The binder, an antibody Fv, covers a surface of beta strands and adjoining loops on a Secretion system C-terminal sorting domain-containing protein from Brumimicrobium salinarum. Nothing here is measured: every structure and outcome is a computed prediction.

Target sequence: MYPNPTNGNVAVNISLNEEVNGQLYITDMNGRVLKTAFDNQILRAGDSRHQLATESLSKGIYLVHLIVGGERHVKRLVKQ

Starting binder: VH: QVQLQQSGPELVRPGASVKMSCKASGYTFTSYLMHWVKQRPGQALEWIGMIIPDDVEATLNQKFRGKATLNVDKSSNTAYMQLSSLTSEDSAVYYCARERYGLDYWGQGTTLTVSS VL: DIQMTQSPASLSASVGETVTITCRASENILKLLTWYQQKQGKSPQLLVYNANKLREGVPSRFSGSGSGTQFSLKINSLQPEDFGGYFCQHSRRLPFTFGGGTKLEVK

Predicted structure:
């Protein structure tokens, strides 16, 4: 996930061995969903890069959730 | 082999605080989320919250804000949960559980009894 | 919060029977639904994730199905070790709520 901290768009790189359904979204620290990049998208095998727009987010700490094939990945995002 | 070893049972008085532990082994502790779950007899299981061990960032079920505090010690591969201002409603079995594909590994549970 | 309604609350069956347990979500949860088994006095064990994916090592007599708001766990040809508690959990959005559980008892 790059850049982090960010003041704009954030790129999420995804590398997959097989085609899966995926979700990618941002929450606040309380779990409220603030942005959804995709919610039920078929992701192809191989490498892909996905953009998250963060311009509308106020300064602070957020959580980025990536779910691929039922596997959850969560990372802290710092908005400046 | 993945193992989550929780601390032993606790008997405490109302109004006190308790801190319980969950020691992980057999996997890279910082690569997976750690969840906490409350189980009382006759009630549905309750999700308390989760922590990102690498970032040491937690998010809680709103019902447990002000009640539970989650933390980790990366050097000992251990997750902690503190429960404060204890009441009889807090008497339960508490589990830690790792998430990869759902909650795929659970600790053995810590029994908390709050008794006057 | 997304509510999970599980049925039946209890179920009696004999070894060799086929049973089905259901969970209904109050909102669309896609396939973000996990099934757990819990024997009395033990920790839960994951059976099925992502609605229909069987965890490695779980017997093939277990199967999950469904998407959206309606989900089922089917156990074909019950074995003595299958009796116990079963419950679902969604992971659509926080909080990740559980179903009320099903107690599967020997008839």

Numbering runs sequentially along each chain. Binder residues are marked heavy or light, and all others belong to the target. The baseline is the best design so far, initially the starting binder.

## Variant 1

With heavy Thr59→Trp and light Arg92→Lys, would the predicted complex be more or less stable?

Result: Much less stable. In the baseline, heavy Thr59 hydrogen-bonds to the Met29 backbone and rests against Leu63, while light Arg92 forms a salt bridge with Asp39. The variant cannot be placed reliably on the target. Tryptophan may be too bulky, but either change could be responsible.

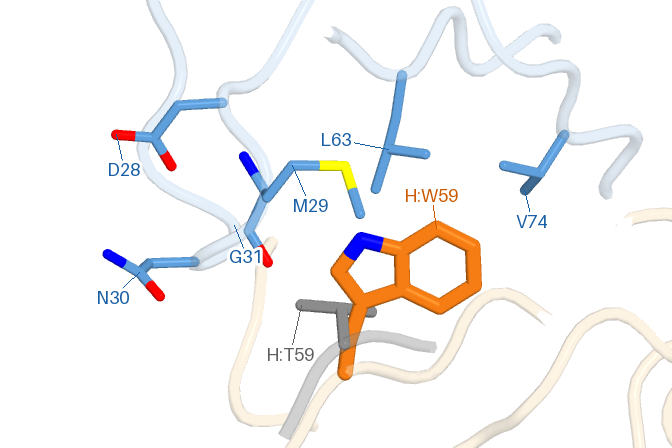
Heavy Thr59→Trp near target Met29 and Leu63, with the old side chain gray, the new one orange and target residues blue. Each close-up shows one of several predicted models, with close polar atoms joined by dashes; the discussion ignores those that don't recur across predictions.

## Variant 2

How does predicted binding shift, if at all, with heavy Leu33→Pro and heavy Asp55→Glu?

Result: It shifts downward. Heavy Leu33 lies against Arg72 and Val74, whereas proline reaches only Val74. Heavy Glu55 keeps the backbone hydrogen bond to Arg76 and touches Lys75, but lacks the aspartate's salt bridge to that lysine. Either loss could contribute.

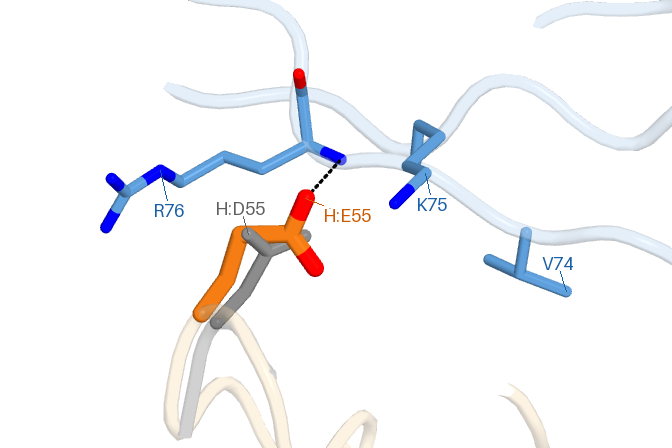
Heavy Asp55→Glu beside target Lys75 and Arg76.

## Variant 3

Do heavy Asp55→Tyr, light Lys31→Pro and light Leu94→Phe make a stronger or weaker predicted binder?

Result: A stronger one, and this becomes the baseline. Heavy Tyr55 lies along Lys75 and Arg76, still bonded to the Arg76 backbone. Light Phe94 adds His65 to the leucine's Gly31 contact, and light Pro31 grazes Asn21, Gln23 and Asn40, where lysine made no lasting contact. Light Leu32 also gains Ile67.

The salt bridges from heavy Asp54 and Asp55 to Lys75 both disappear. Added packing may outweigh them, since the long stems of lysine and arginine offer surface for a ring.

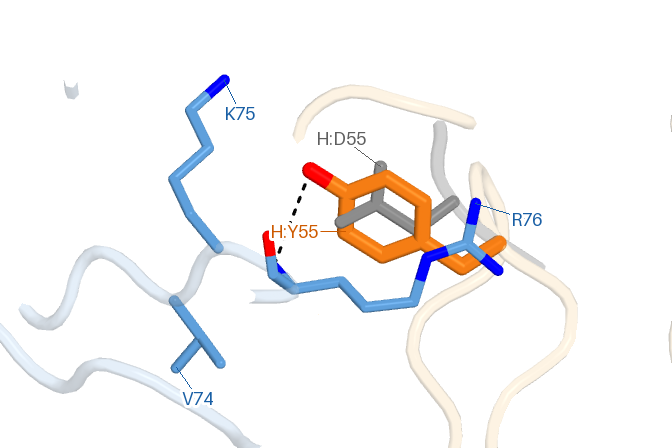
Heavy Asp55→Tyr beside target Lys75 and Arg76.

## Variant 4

What are heavy Glu57→Leu and light Arg93→Tyr predicted to do to binding?

Result: They enhance it, and both are carried forward. Heavy Leu57 keeps the glutamate's contacts with Met29 and Arg76, without the salt bridge to the latter. Light Arg93 only brushed Val33, while tyrosine settles against both Val33 and Tyr25. Both changes match largely nonpolar neighbours, a plausible reason for their joint gain.

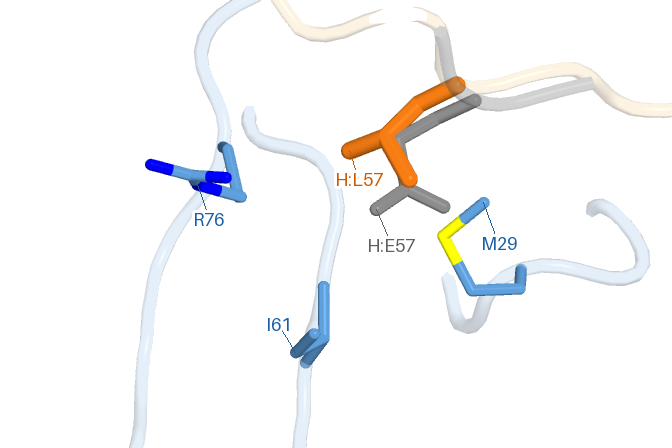
Heavy Glu57→Leu with target Met29, Ile61 and Arg76.

## Variant 5

How would heavy Thr59→Glu and heavy Tyr101→Leu alter the modelled interaction?

Result: They would weaken it. Heavy Glu59 touches Leu63 but gives up the hydrogen bond to the Met29 backbone. Heavy Leu101 still meets Glu71, yet has no hydroxyl to bond with it. Nearby, heavy Arg100 loses its backbone hydrogen bond with Arg72. These polar anchors probably count for more than the packing gained.

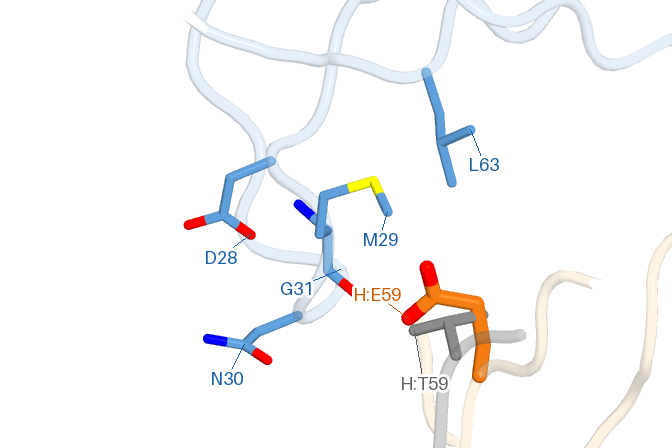
Heavy Thr59→Glu near target Met29 and Leu63.

## Variant 6

Would heavy Ala58→Gln, heavy Thr59→Lys and light Ser91→Asn leave the computed complex more or less stable?

Result: Less stable. Heavy Lys59 retains the Met29 hydrogen bond and adds Leu63, and light Asn91 still bonds to Arg72 through its own backbone. Heavy Gln58 loses alanine's faint touch on Met29. Elsewhere, heavy Leu33 parts from Val74, heavy Leu57 from Arg76 and heavy Arg65 from Asn30, suggesting that the larger side chains disturb the fit.

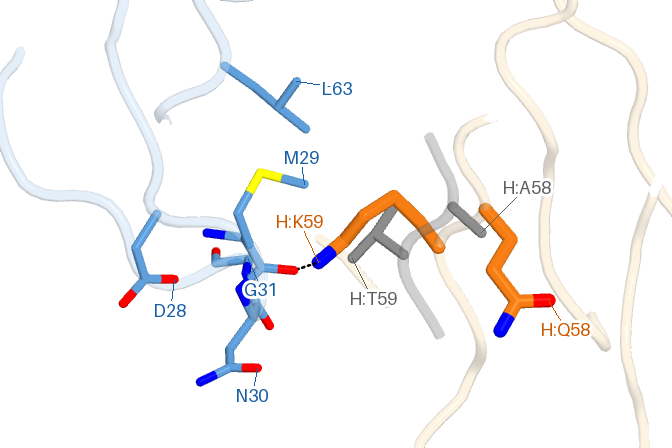
Heavy Thr59→Lys and heavy Ala58→Gln near target Met29, Asn30 and Leu63.

## Variant 7

Which way, if any, does computed binding move with heavy Glu99→Gln, light Pro31→Phe and light Ser91→Thr?

Result: Downward. Heavy Glu99 forms a salt bridge with Arg72, which neutral glutamine hardly reaches. Light Thr91 preserves the backbone bond to Arg72. Light Phe31 presses on Asn21, but light Asn50 loses its hydrogen bond to that residue and light Leu32 leaves Ile67. The missing charge and crowding by the ring are both plausible causes.

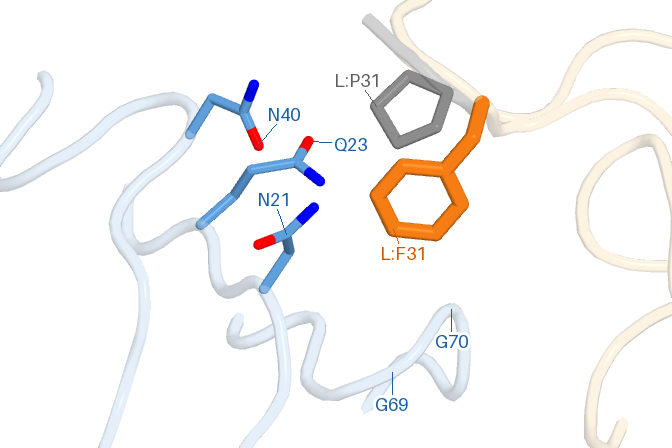
Light Pro31→Phe near target Asn21, Gln23 and Asn40.

## Variant 8

With light Leu32→Glu and light Asn50→Ser, is the binder expected to be stronger or weaker than the baseline?

Result: Neither; it is about equivalent, and the baseline stays. Light Glu32 trades leucine's packing against Gln23 and Ile67 for a hydrogen bond to Gln23. Light Ser50 loses the Asn21 bond and Gly69 contact, and only skims Gly70. Light Arg92 picks up a bond to Gln23, so new polar contacts may offset the losses.

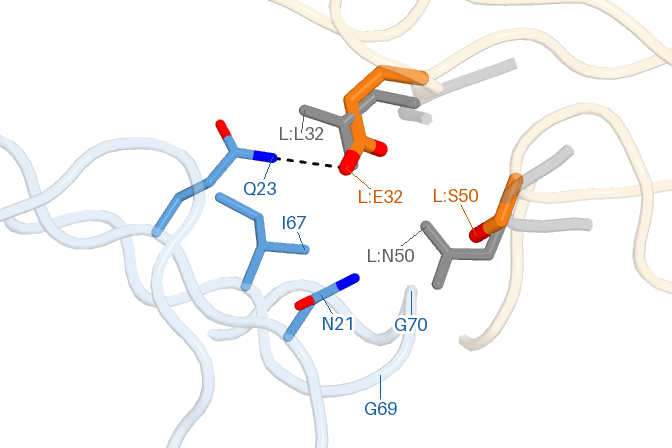
Light Asn50→Ser and light Leu32→Glu near target Asn21, Gln23, Ile67 and Gly70.

## Variant 9

What effect do heavy Leu57→Pro and light Pro31→Ile have on predicted binding?

Result: They impair it severely. Heavy Pro57 keeps Met29 but no longer reaches Arg76. Light Ile31 rests on Asn21, while light Leu30 loses Asn40 and light Asn50 loses Gly69. These modest losses hardly explain so large a drop. Proline restricts the backbone, so adding one and removing another may reshape both loops.

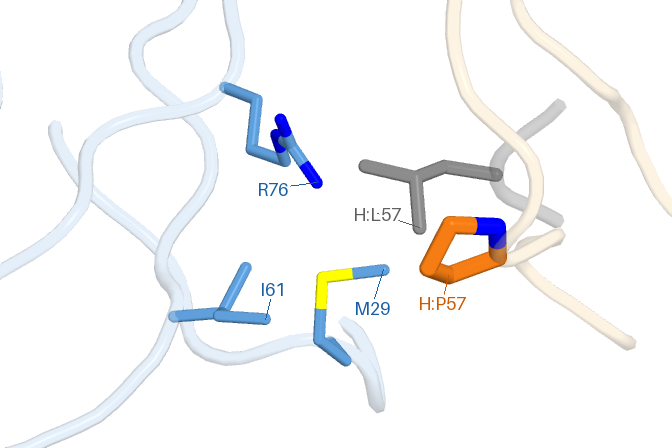
Heavy Leu57→Pro with target Met29, Ile61 and Arg76.

## Variant 10

How would heavy Thr59→Ser and light Leu30→Ala affect the predicted interaction?

Result: They would strengthen it, giving a new baseline. Heavy Ser59 keeps the Met29 backbone bond with a smaller side chain. Light Ala30 gives up leucine's packing against Gln23, Asp39 and Asn40, leaving a faint touch on Asn40, which light Pro31 now meets more fully. The contacts do not clearly explain the gain; less bulk may ease the fit.

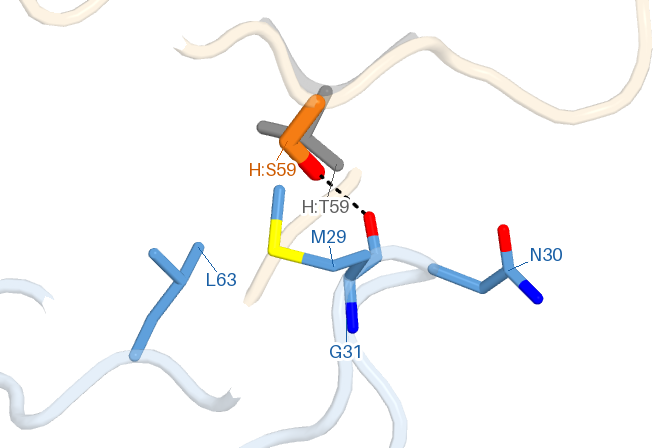
Heavy Thr59→Ser near target Met29 and Asn30.

## Variant 11

If heavy Tyr32→Thr and light Ala30→Gln go in, is the modelled complex more or less stable?

Result: About equally stable, so neither change is kept. Heavy Tyr32 only grazes Glu71, and threonine has no persistent contact. Light Gln30 brushes Gln23 as well as Asn40. Both positions seem peripheral, and light 30 apparently need not be small.

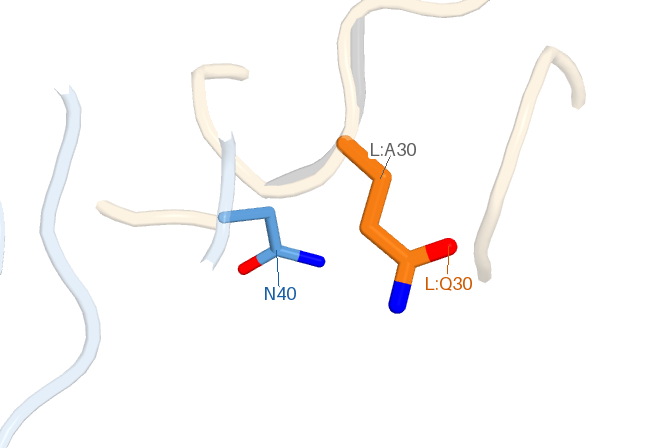
Light Ala30→Gln beside target Asn40.

## Variant 12

Does predicted binding shift with light Pro31→Gln, light Tyr93→Trp and light Phe94→Val?

Result: It shifts downward. Light Gln31 hydrogen-bonds to Asn21 and Asn40, which proline simply rested against. However, light Trp93 holds Val33 without Tyr25, and light Val94 touches Gly31 instead of His65. The new bonds apparently cannot repay the loss of aromatic contacts or of proline's rigidity.

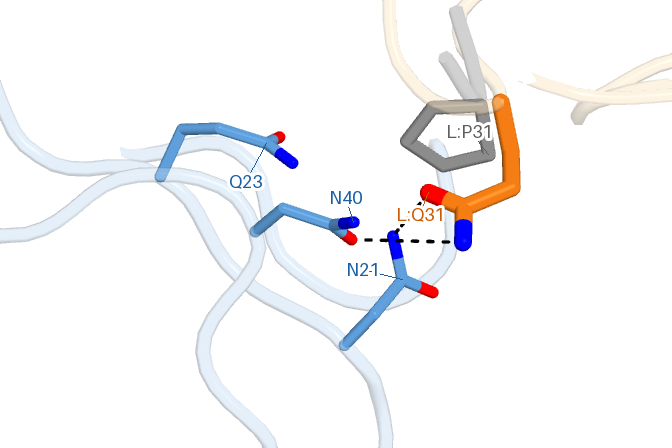
Light Pro31→Gln near target Asn21, Gln23 and Asn40.

## Variant 13

Do heavy Tyr55→Arg and light Tyr49→Ser give a stronger or weaker binder in the prediction?

Result: A far weaker one. Where heavy Tyr55 lay along Lys75 and Arg76, arginine brings a positive charge close to Arg76, making repulsion a likely contributor. Light Ser49, in the framework, loses tyrosine's slight contact with Gly69. Hydrogen bonds from heavy Arg100 to Arg72 and light Asn50 to Asn21 also vanish, so the disturbance spans both chains.

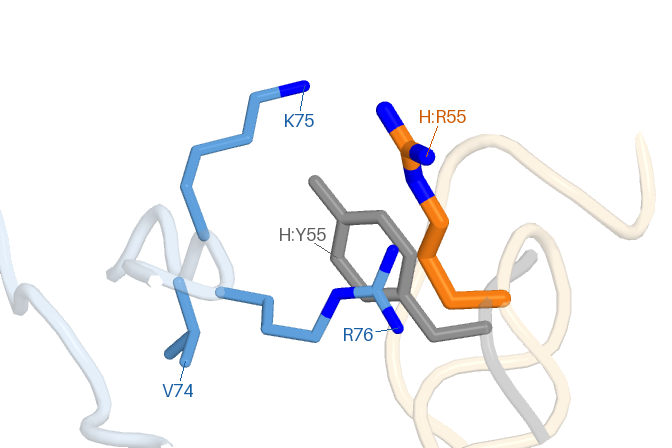
Heavy Tyr55→Arg beside target Lys75 and Arg76.

## Variant 14

What do heavy Leu57→His and light Tyr93→Gln do to computed binding?

Result: They impair it. Heavy His57 keeps Met29 but exchanges Arg76 for Leu63. Light Gln93 loses Tyr25 and scarcely meets Val33, while light Phe94 moves from His65 to Gly31. More polar side chains seem to cover these patches less well, though the two effects cannot be separated.

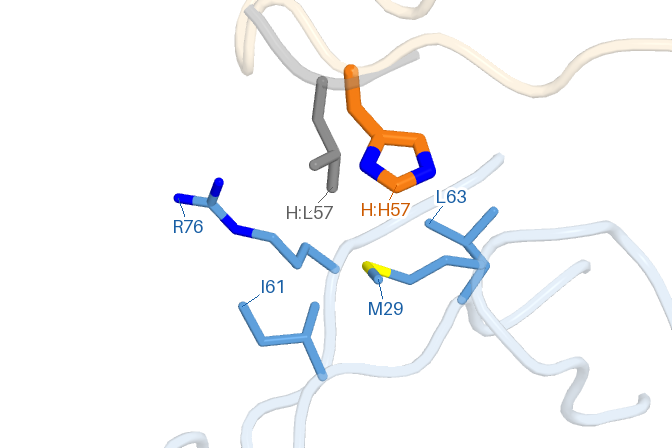
Heavy Leu57→His with target Met29, Leu63 and Arg76.

## Variant 15

How would heavy Leu33→Gln and light Leu32→Ser change the modelled interaction?

Result: They likely wouldn't change it, and the baseline stands. Heavy Gln33 keeps Val74 and replaces packing against Arg72 with a hydrogen bond to its backbone. Light Ser32 loses Ile67 and only skims Gln23. The new bond, with an added contact between heavy Tyr101 and Gly70, may compensate.

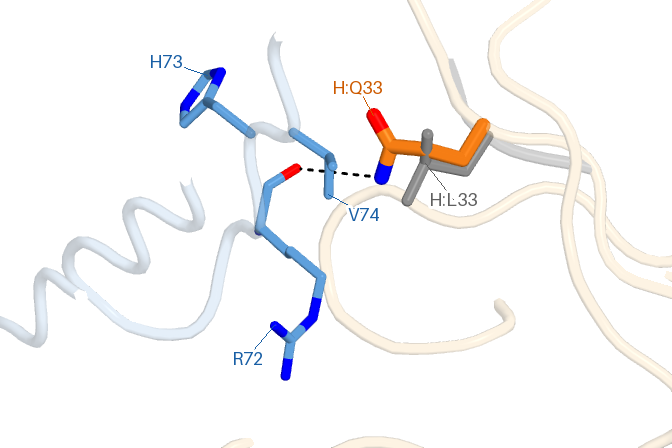
Heavy Leu33→Gln beside target Arg72 and Val74.

## The final design

Variant 10 is the best overall, with a confidently modelled interface and far better predicted binding than the start. It carries heavy Asp55→Tyr, Glu57→Leu and Thr59→Ser, plus light Leu30→Ala, Lys31→Pro, Arg93→Tyr and Leu94→Phe.

Final sequence: VH: QVQLQQSGPELVRPGASVKMSCKASGYTFTSYLMHWVKQRPGQALEWIGMIIPDYVLASLNQKFRGKATLNVDKSSNTAYMQLSSLTSEDSAVYYCARERYGLDYWGQGTTLTVSS VL: DIQMTQSPASLSASVGETVTITCRASENIAPLLTWYQQKQGKSPQLLVYNANKLREGVPSRFSGSGSGTQFSLKINSLQPEDFGGYFCQHSRYFPFTFGGGTKLEVK

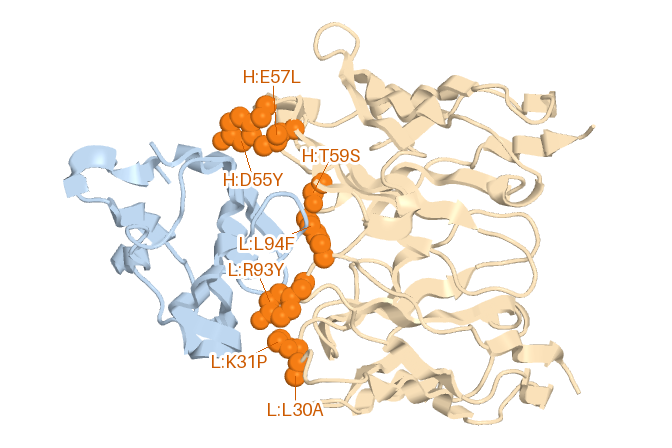
The final complex, with the target pale blue, the binder pale orange and side chains that differ from the start as orange spheres.

## What this target wants

Every variant combines changes, so preferences at single positions are inferences. The predictions favor keeping a polar core around Glu71 and Arg72: salt bridges from heavy Arg100 and Glu99, and hydrogen bonds from heavy Tyr101 and the light Ser91 backbone. Light Phe96 also rests against Arg72, and light Arg92 pairs with Asp39.

Around that core, they favor aromatic and nonpolar packing: heavy Tyr55 along Lys75 and Arg76, heavy Leu57 against Met29 and Arg76, light Tyr93 on Tyr25 and Val33, and light Phe94 on His65. Heavy 59 seems to need a small hydroxyl side chain for the Met29 backbone, and proline fares best at light 31. Heavy 32 and light 30, 32 and 50 appear more tolerant, and heavy 33 accepts glutamine.

The predictions argue against positive charge at heavy 55, long or bulky side chains at heavy 59, proline at heavy 33 or 57, and removing the charge of heavy Glu99.